User: The target is a PLAT domain-containing protein from leotiomyceta.

Target sequence: MRMMRMMRTMRSYSHGPFGDATHEVWMHLRLIPEFGGDGTFCGVLVLNDTGSTILTVFTSDFQHLGNTQGYGGWMEESLVTDANGAATVLPQLLVQVQLVDNHGEPWGDWIVEQAIVRTPTEAVERLSGRNFRNVFYIGTGPGNHVLAVSASKGGLTSLL

Starting binder sequence: MKKYKIKQYGNQFILFLKDKDGKEYIFVVMPVGDDFELEIYATNTKDKELIKEAYEIAKKEIKKFLFK

Here is the predicted structure of the unmutated complex.
């Protein structure tokens, strides 16, 4: 019966007349319980960005999570260089995310992600990390109007 | 008495490993790609020999999941 929960599939939609080719996926975000997370979680909207290997979350997301001070998942800070060569140093930690379906229900298991923490601005979005793409089959159809996410290869093709 | 234990999260796991003095260390093990390459993160130790032991344990444990 464990296999049946991994066979579920979901879609995320991006819509626009000329294919706004970006997709946003709802996820729950929590601190890893084994490192001291207390089980609280919040909903975050994450842009599926295949060019991003590290999850970007916001400083404000941690206002909804308990026990951040004693949490054992903090890592050495990350040096991040933009396209102009300017460097900034950002907090970095291990967290867990869980996909959320179109009905607001948890979809699948918690996934560990390496994350950097940014201050939110109008021009900055949460970006997906690599492990979302390491765990699930992910695909789109022509026009990039649909993002299909599945735990199985066959489940993905049935959505497209 | 086991010297280590694992909590699985999908294809990833948390490895709890005790050193020779009984102190427990926590490692996050994340597969990378399809060829059994692993990333291991230890937030409470930089002991290279302990990390190497954790990596060898993780390689053995991941094979159990892939051959079931």
């Amino acid at each position: 019966m464990r296999m049946m929960r991994m066979m579920r599939t979901m879609r995320s939609y991006s819509h626009g007349p000329f294919g706004d080719a970006t997709h946003e996926v709802w996820m729950h975000l929590r601190l890893i319980p084994e490192f001291g997370g207390d089980g609280t979680f919040c909903g975050v909207l994450v842009l599926n960005d295949t060019g991003s290997t590290i999850l970007t979350v916001f400083t404000s997301d941690f206002q909804h999570l308990g026990n951040t001070q004693g949490y054992g998942g903090w890592m050495e800070e990350s040096l991040v260089t933009d396209a102009n060569g300017a460097a900034t140093v950002l907090p970095q930690l291990l967290v867990q995310v869980q996909l959320v379906d179109n009905h607001g229900e948890p979809w699948g298991d918690w996934i560990v992600e390496q994350a950097i923490v940014r201050t939110p601005t109008e021009a900055v979005e949460r970006l997906s990390g690599r492990n979302f793409r390491n765990v699930f089959y992910i695909g789109t159809g022509p026009g990039n109007h649909v993002l299909a996410v599945s735990a199985s290869k066959g489940g993905l093709t049935s959505l497209l | 008495m086991k010297k280590y234990k694992i909590k699985q999260y999908g294809n990833q796991f948390i490895l709890f490993l005790k050193d020779k003095d009984g102190k427990e260390y926590i490692f996050v093990v994340m597969p990378v790609g399809d060829d059994f390459e692993l990333e291991i993160y230890a937030t409470n130790t930089k002991d290279k020999e302990l990390i190497k032991e954790a990596y060898e344990i993780a390689k053995k444990e991941i094979k159990k999941f892939l051959f079931k």

Advisor: Every structure and outcome here comes from comparing computer predictions of the complex, not from measurement.

User: What happens with K to E at position 5, Q to N at position 12 and I to M at position 40 of the binder?

Advisor: This candidate is predicted to diminish binding greatly, so the starting design stays the reference. Of these positions, only Q12, on strand 2, has steady contact, lying against target V112 and hydrogen bonding to its backbone. The shorter asparagine may not reach, but the candidate cannot be placed reliably, so that is an inference.

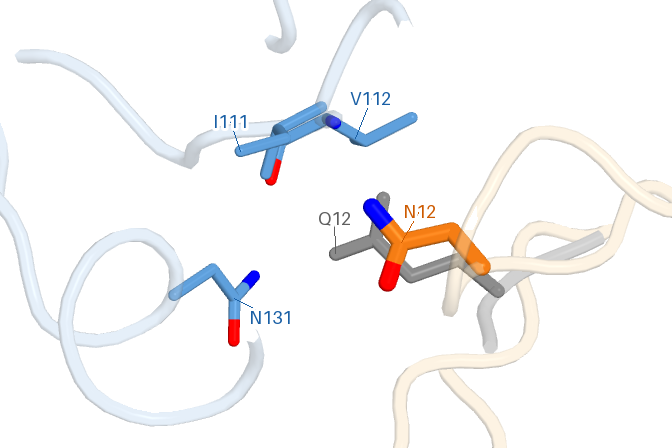
Q to N at position 12, overlaid on the reference pose, with the old side chain gray, the new one orange, and target I111, V112 and N131 blue. Each close-up shows one of several predicted models, with close polar atoms joined by dashes; some don't hold up in repeat predictions, and the text doesn't count them.

User: What about N to H at position 11, I to R at position 14 and Y to I at position 41?

Advisor: They are predicted to diminish binding, and the pose becomes uncertain. In the reference, loop residue N11 grazes the target, I14 rests on target E34, and Y41, on strand 4, meets target M75 and L94 while hydrogen bonding to Q114 and R130. An isoleucine side chain cannot make those bonds, which may contribute.

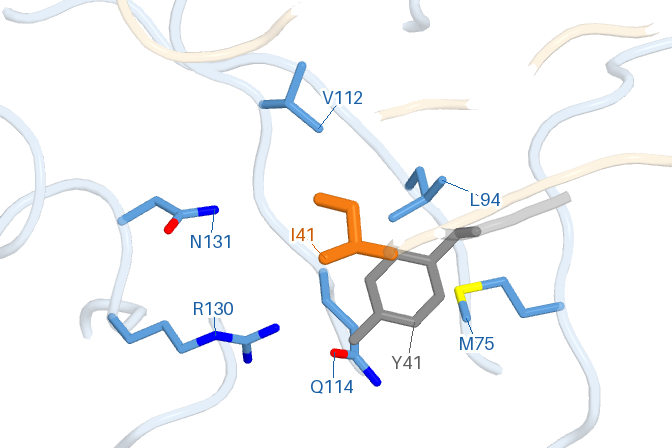
Y to I at position 41, overlaid on the reference pose, with target M75, L94, Q114 and R130.

User: And Q to V at position 12 with K to Q at position 68?

Advisor: The prediction is diminished binding, with no dependable pose. Valine lacks the amide that binder Q12 offers the backbone of target V112, a possible cost. Binder K68, at the chain's end, has no steady contact to lose.

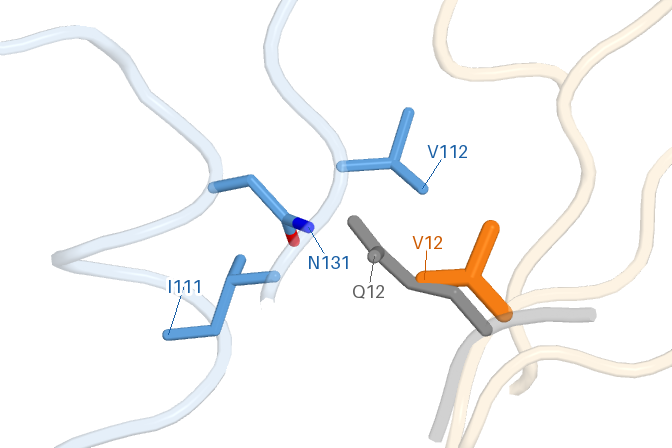
Q to V at position 12, near target I111, V112 and N131.

User: How about Q to M at position 12 and E to D at position 39?

Advisor: This pair is also expected to diminish binding. Binder E39, on strand 4, forms a salt bridge with target R130, and aspartate keeps the charge with less reach. Methionine gives up the amide at position 12. With the placement unresolved, either could matter.

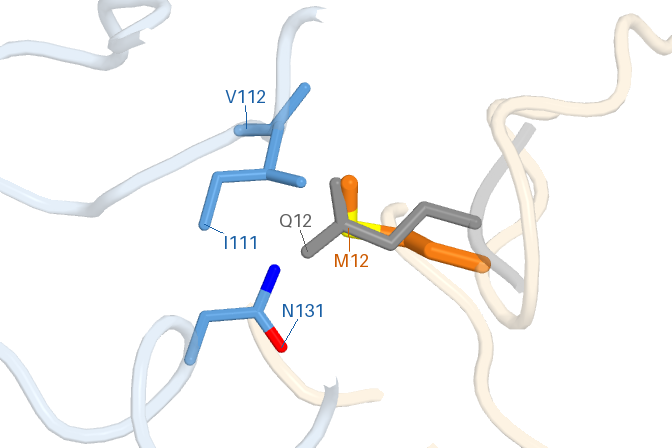
Q to M at position 12, beside target I111, V112 and N131.

User: What of I to V at position 14 with E to H at position 39?

Advisor: Predicted binding diminishes, and no clear pose emerges. Valine offers target E34 less surface from strand 2, while histidine lacks the negative charge that suits target R130. Both are plausible causes.

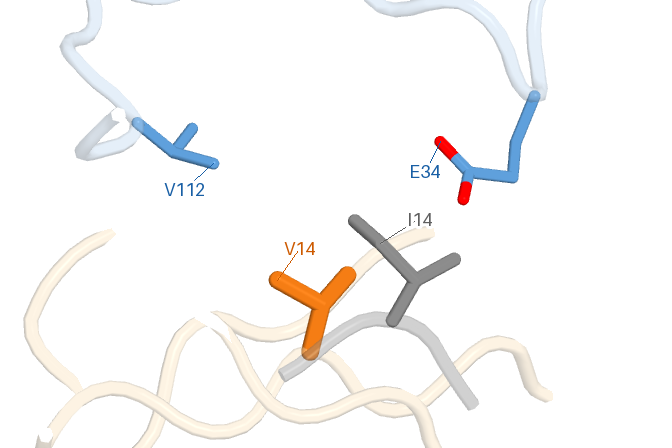
I to V at position 14, with target E34 and V112.

User: What do Y to H at position 9 and T to V at position 43 do?

Advisor: They are predicted to diminish binding. Binder Y9, on strand 1, hydrogen bonds to target E34 and leans on Q96, while binder T43, on strand 4, bonds to the backbone of target G72. Histidine is shorter and valine has no hydroxyl, so both bonds may suffer, though the new pose is too uncertain to tell.

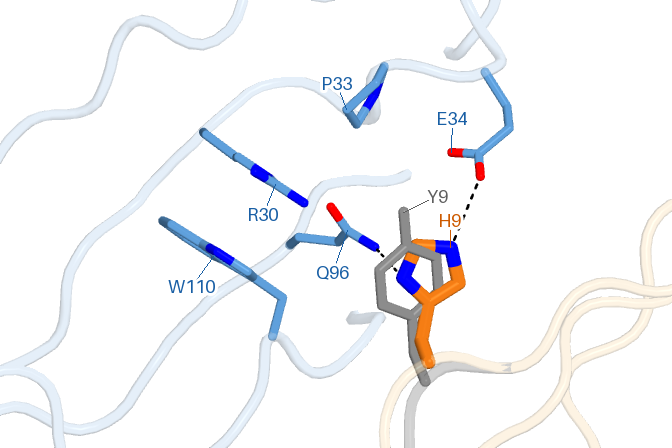
Y to H at position 9, among target R30, E34, Q96 and W110.

User: And V to G at position 28 with E to D at position 39?

Advisor: Modelled binding diminishes, without a trustworthy pose. Binder V28, on strand 3, sits against a hydrophobic patch of target F35, L94 and V112. Glycine removes that side chain and may loosen the strand, while aspartate may fall short of target R130.

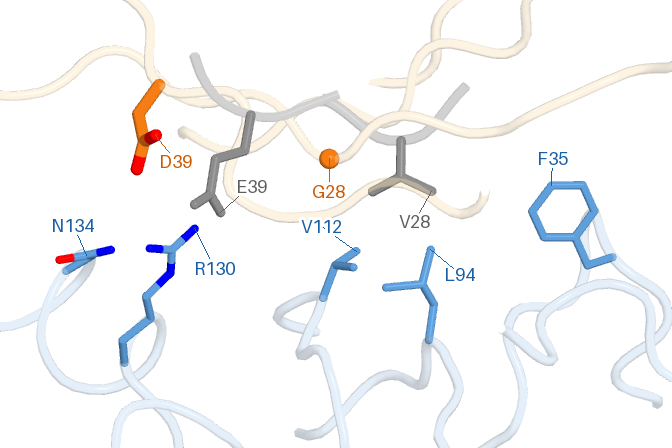
V to G at position 28 and E to D at position 39, with target F35, L94, V112 and R130.

User: What about Q to V at position 12, A to H at position 42 and K to Q at position 68?

Advisor: This candidate is predicted to boost binding and becomes the reference. The replacements at 12 and 68 lost ground as a pair, so the credit goes to H42, on strand 4. Where alanine had no steady contact, its ring meets target F35 and L94 and hydrogen bonds to the backbone of G72, apparently suiting a site both greasy and polar.

The pose shifts too. Binder V12 touches target V112 without the old hydrogen bond, binder Y9 reaches V112, and binder N11 engages target N131 and V135. Binder V28 leaves V112, and the salt bridges from binder E39 and K46 to target R130 and E76 disappear.

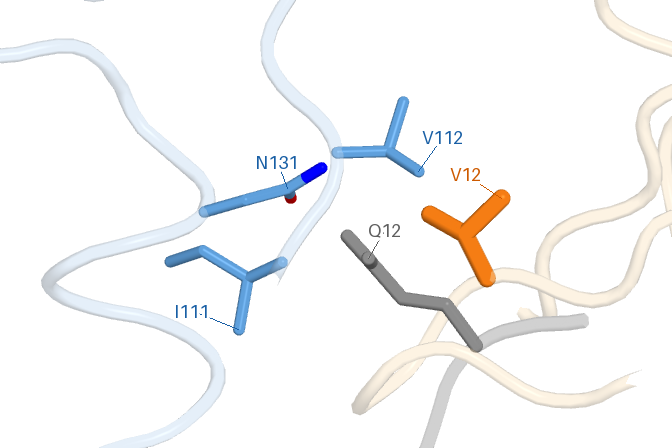
Q to V at position 12, alongside target I111, V112 and N131.

User: How do Y to F at position 9 and M to Q at position 30 fare?

Advisor: Binding is predicted to diminish sharply, and the binder has no reliable placement. Phenylalanine lacks the hydroxyl that bonds to target E34, whereas M30, on strand 3, only brushes target N131. The hydroxyl is the likelier loss, though it is not isolated.

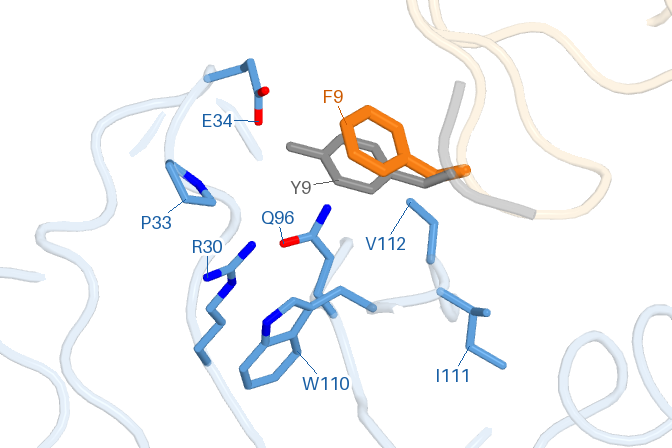
Y to F at position 9, with target E34, Q96, W110 and V112.

User: And K to E at position 20 with F to I at position 27?

Advisor: Together they are predicted to boost binding, and both carry forward. Neither position, in a loop and on strand 3 respectively, steadily touches the target before or after. Elsewhere, binder E39 regains target R130, binder Y41 trades its bond to target Q114 for one to N131, and binder K7 loses a salt bridge to target E34. The benefit seems indirect.

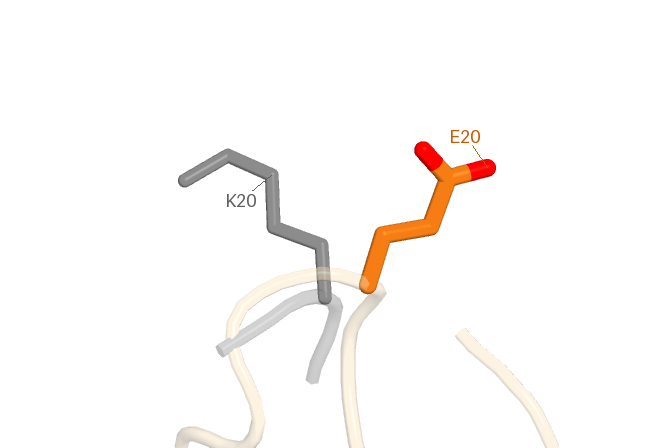
K to E at position 20, with no target residue near enough to draw.

User: What follows from K to N at position 5 and V to M at position 28?

Advisor: They are expected to diminish binding. Position 5, on strand 1, loses a faint contact with target E34. M28 keeps target F35 and L94 and adds V112, but binder H42 loses its bond to target G72, and binder Y41 bonds to the backbone of target Q114 instead of R130. The bulkier methionine may push its neighbours out of place.

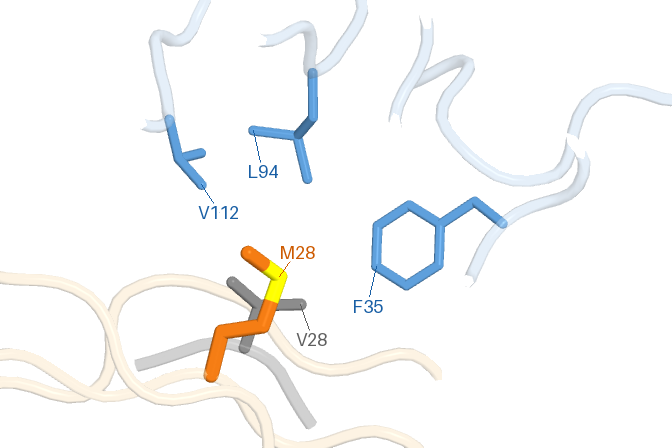
V to M at position 28, facing target F35, L94 and V112.

User: What about F to V at position 16 and V to A at position 28?

Advisor: The pair is predicted to boost binding, giving a new reference. V16, on strand 2, still touches target E34, and A28 keeps target F35 while releasing L94. Binder I14 gains contact with target I32 and E34, and binder I26 with E34. Smaller side chains may let the sheet settle closer.

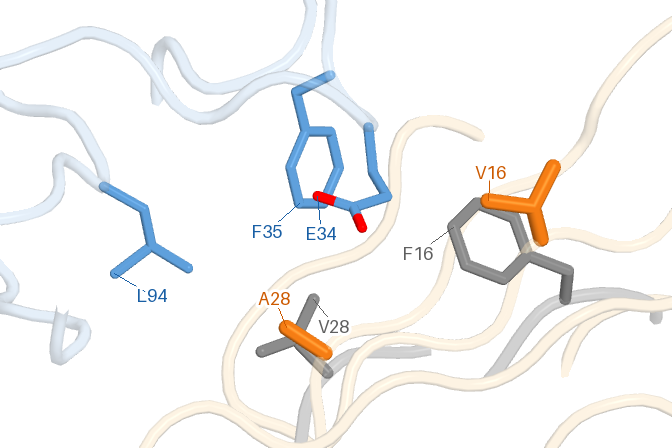
V to A at position 28 and F to V at position 16, with target E34, F35 and L94.

User: And V to I at position 32 with I to K at position 40?

Advisor: Predicted binding diminishes greatly. Neither position has steady target contact before or after, so the contacts do not explain it. The loop replacement at 32 is mild, but a charge replacing a hydrophobic residue on strand 4 might disturb the binder's fold.

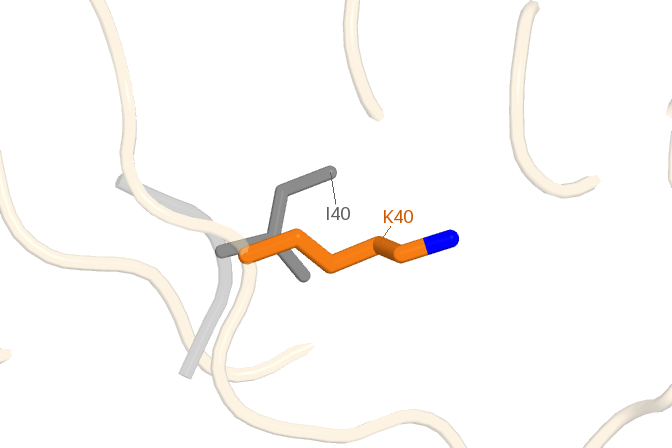
I to K at position 40, with no target residue within drawing range.

User: How about I to V at position 14 and I to M at position 26?

Advisor: This candidate is predicted to diminish binding. V14 retains target I32, E34 and F35, while M26, on strand 3, keeps F35 but exchanges E34 for G72. Binder H42 loses a bond to the backbone of target W74, and binder N44 leaves F35, so the longer methionine may crowd this corner.

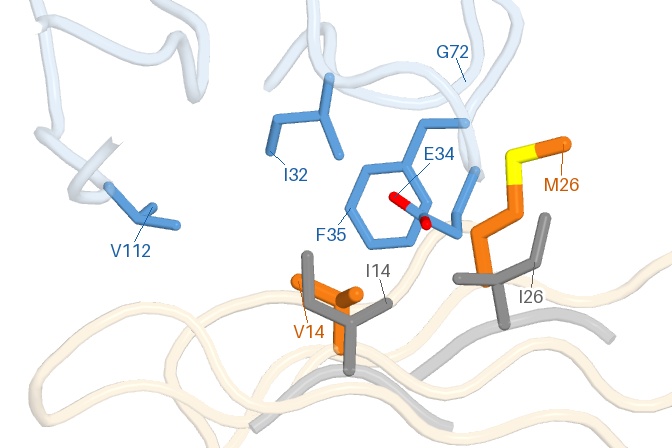
I to V at position 14 and I to M at position 26, with target I32, E34, F35 and G72.

User: What of I to V at position 14, E to L at position 39 and I to K at position 40?

Advisor: These are predicted to diminish binding severely, leaving the pose undetermined. Leucine cannot form the salt bridge with target R130, and valine offers less bulk to target I32, E34 and F35. Binder K40 also appeared in an earlier large drop, so the blame cannot be divided.

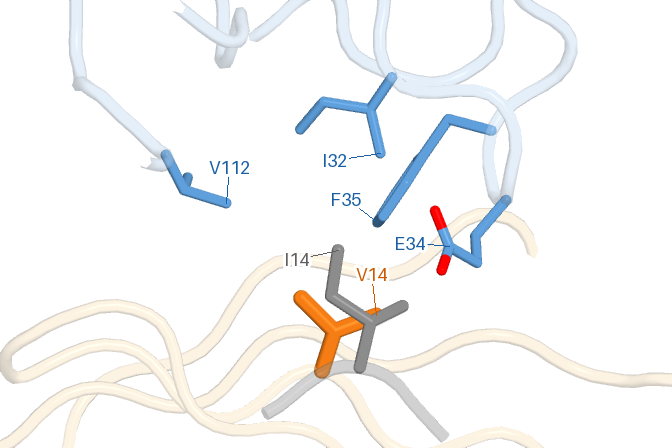
I to V at position 14, near target I32, E34, F35 and V112.

User: And Y to F at position 9 with I to N at position 26?

Advisor: Computed binding diminishes greatly. F9 keeps the ring contacts but loses the hydrogen bond to target E34. N26 adds a bond to that residue's backbone, yet puts a polar amide against target F35. Binder K7 regains its salt bridge, while binder H42 loses its bond to target W74. Both candidates with F9 fall steeply, which suggests the hydroxyl matters.

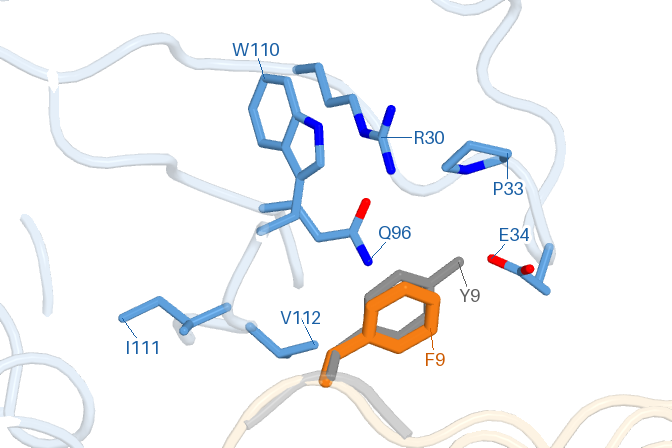
Y to F at position 9, amid target E34, Q96, W110 and V112.

User: What happens with I to V at position 26 and M to S at position 30?

Advisor: They are predicted to boost binding, and both enter the reference. V26 holds target E34 and F35 with less bulk, and S30 drops methionine's marginal contact with target R130 and N131. Binder Y41 and H42 lose touch with target V112 and L94 respectively, so the contacts offer no clear reason for the gain.

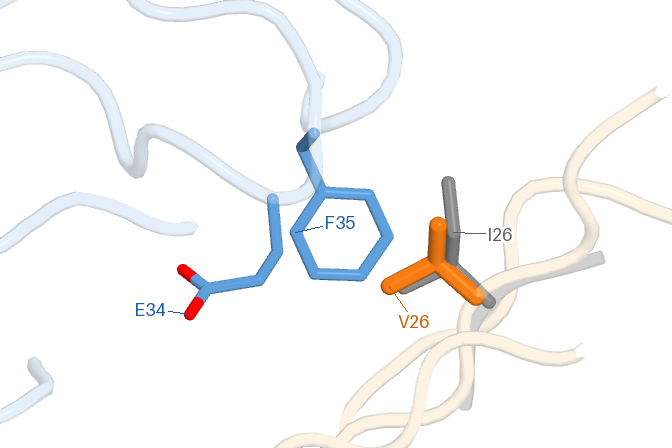
I to V at position 26, beside target E34 and F35.

User: What about K to Y at position 7, G to E at position 10 and E to D at position 39?

Advisor: Binding is expected to diminish steeply. Y7, on strand 1, firms up a light contact with target E34, as loop residue E10 does with target I111 and V135. However, D39 loses the salt bridge to target R130, binder N11 leaves V135, and binder Y41 loses its bond to target N131. Aspartate may be too short, and the turn may need glycine's flexibility.

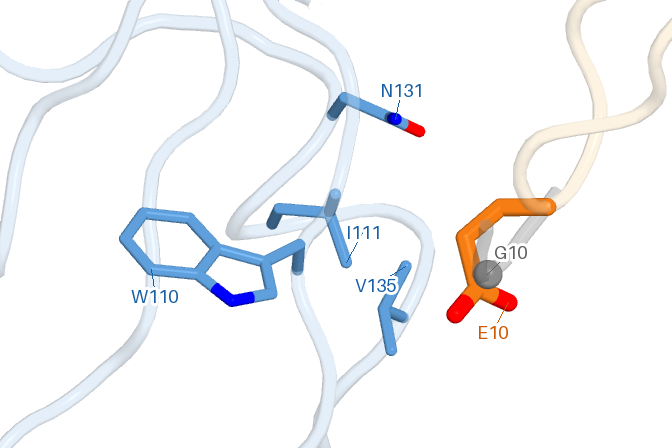
G to E at position 10, with target W110, I111, N131 and V135.

User: And Y to H at position 9 with H to V at position 42?

Advisor: This pair is predicted to diminish binding greatly. H9 hydrogen bonds to target E34 and Q96, but of tyrosine's packing partners it keeps only V112. V42 touches target F35, G73, M75 and L94, yet loses the bonds to the backbone of G72 and W74. Each position appears to need packing and hydrogen bonding together.

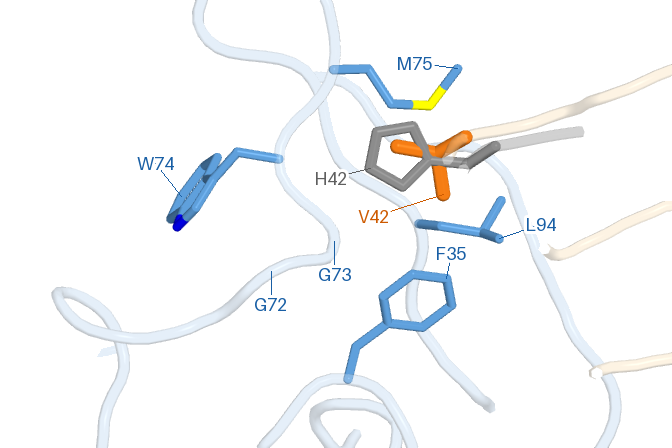
H to V at position 42, with target F35, G72, G73, W74, M75 and L94.

User: Which design comes out best overall?

Advisor: It is the reference carrying V12, V16, E20, V26, I27, A28, S30, H42 and Q68, which together are predicted to boost binding greatly over the start.

Its sequence: MKKYKIKQYGNVFILVLKDEDGKEYVIAVSPVGDDFELEIYHTNTKDKELIKEAYEIAKKEIKKFLFQ

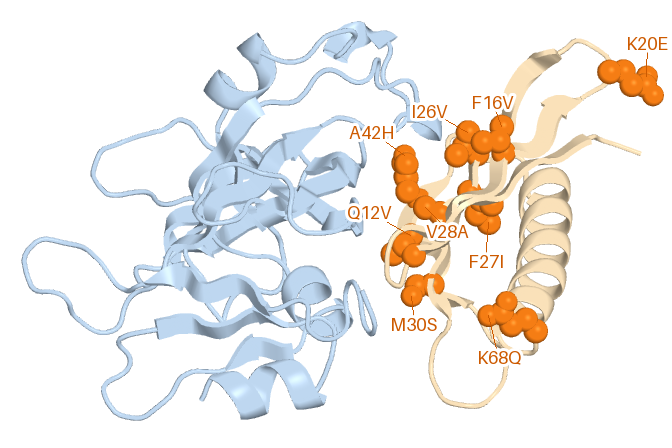
The whole final complex, with the target pale blue, the binder pale orange and side chains that differ from the start as orange spheres.

User: What does this target want from a binder?

Advisor: The predictions favor rings that both pack and hydrogen bond. Binder H42, the best-supported gain, lies against target F35 and M75 and bonds to the backbone of G72 and W74. Binder Y9 bonds to target E34 while covering Q96, W110 and V112, and binder Y41 meets target L94, R130 and N131. Around these, they favor glutamate at binder position 39, long enough to reach target R130, and the binder's G10 and N11 turn beside target N131 and V135.

Across target I32, E34, F35 and V112, they favor compact hydrophobic side chains: binder V12, I14, V16, V26 and A28. They disfavor methionine at 26 or 28, asparagine at 26, glycine at 28, valine at 14, aspartate at 39, lysine at 40, and phenylalanine or histidine at 9. These replacements came in groups, so most single-position preferences remain inferences.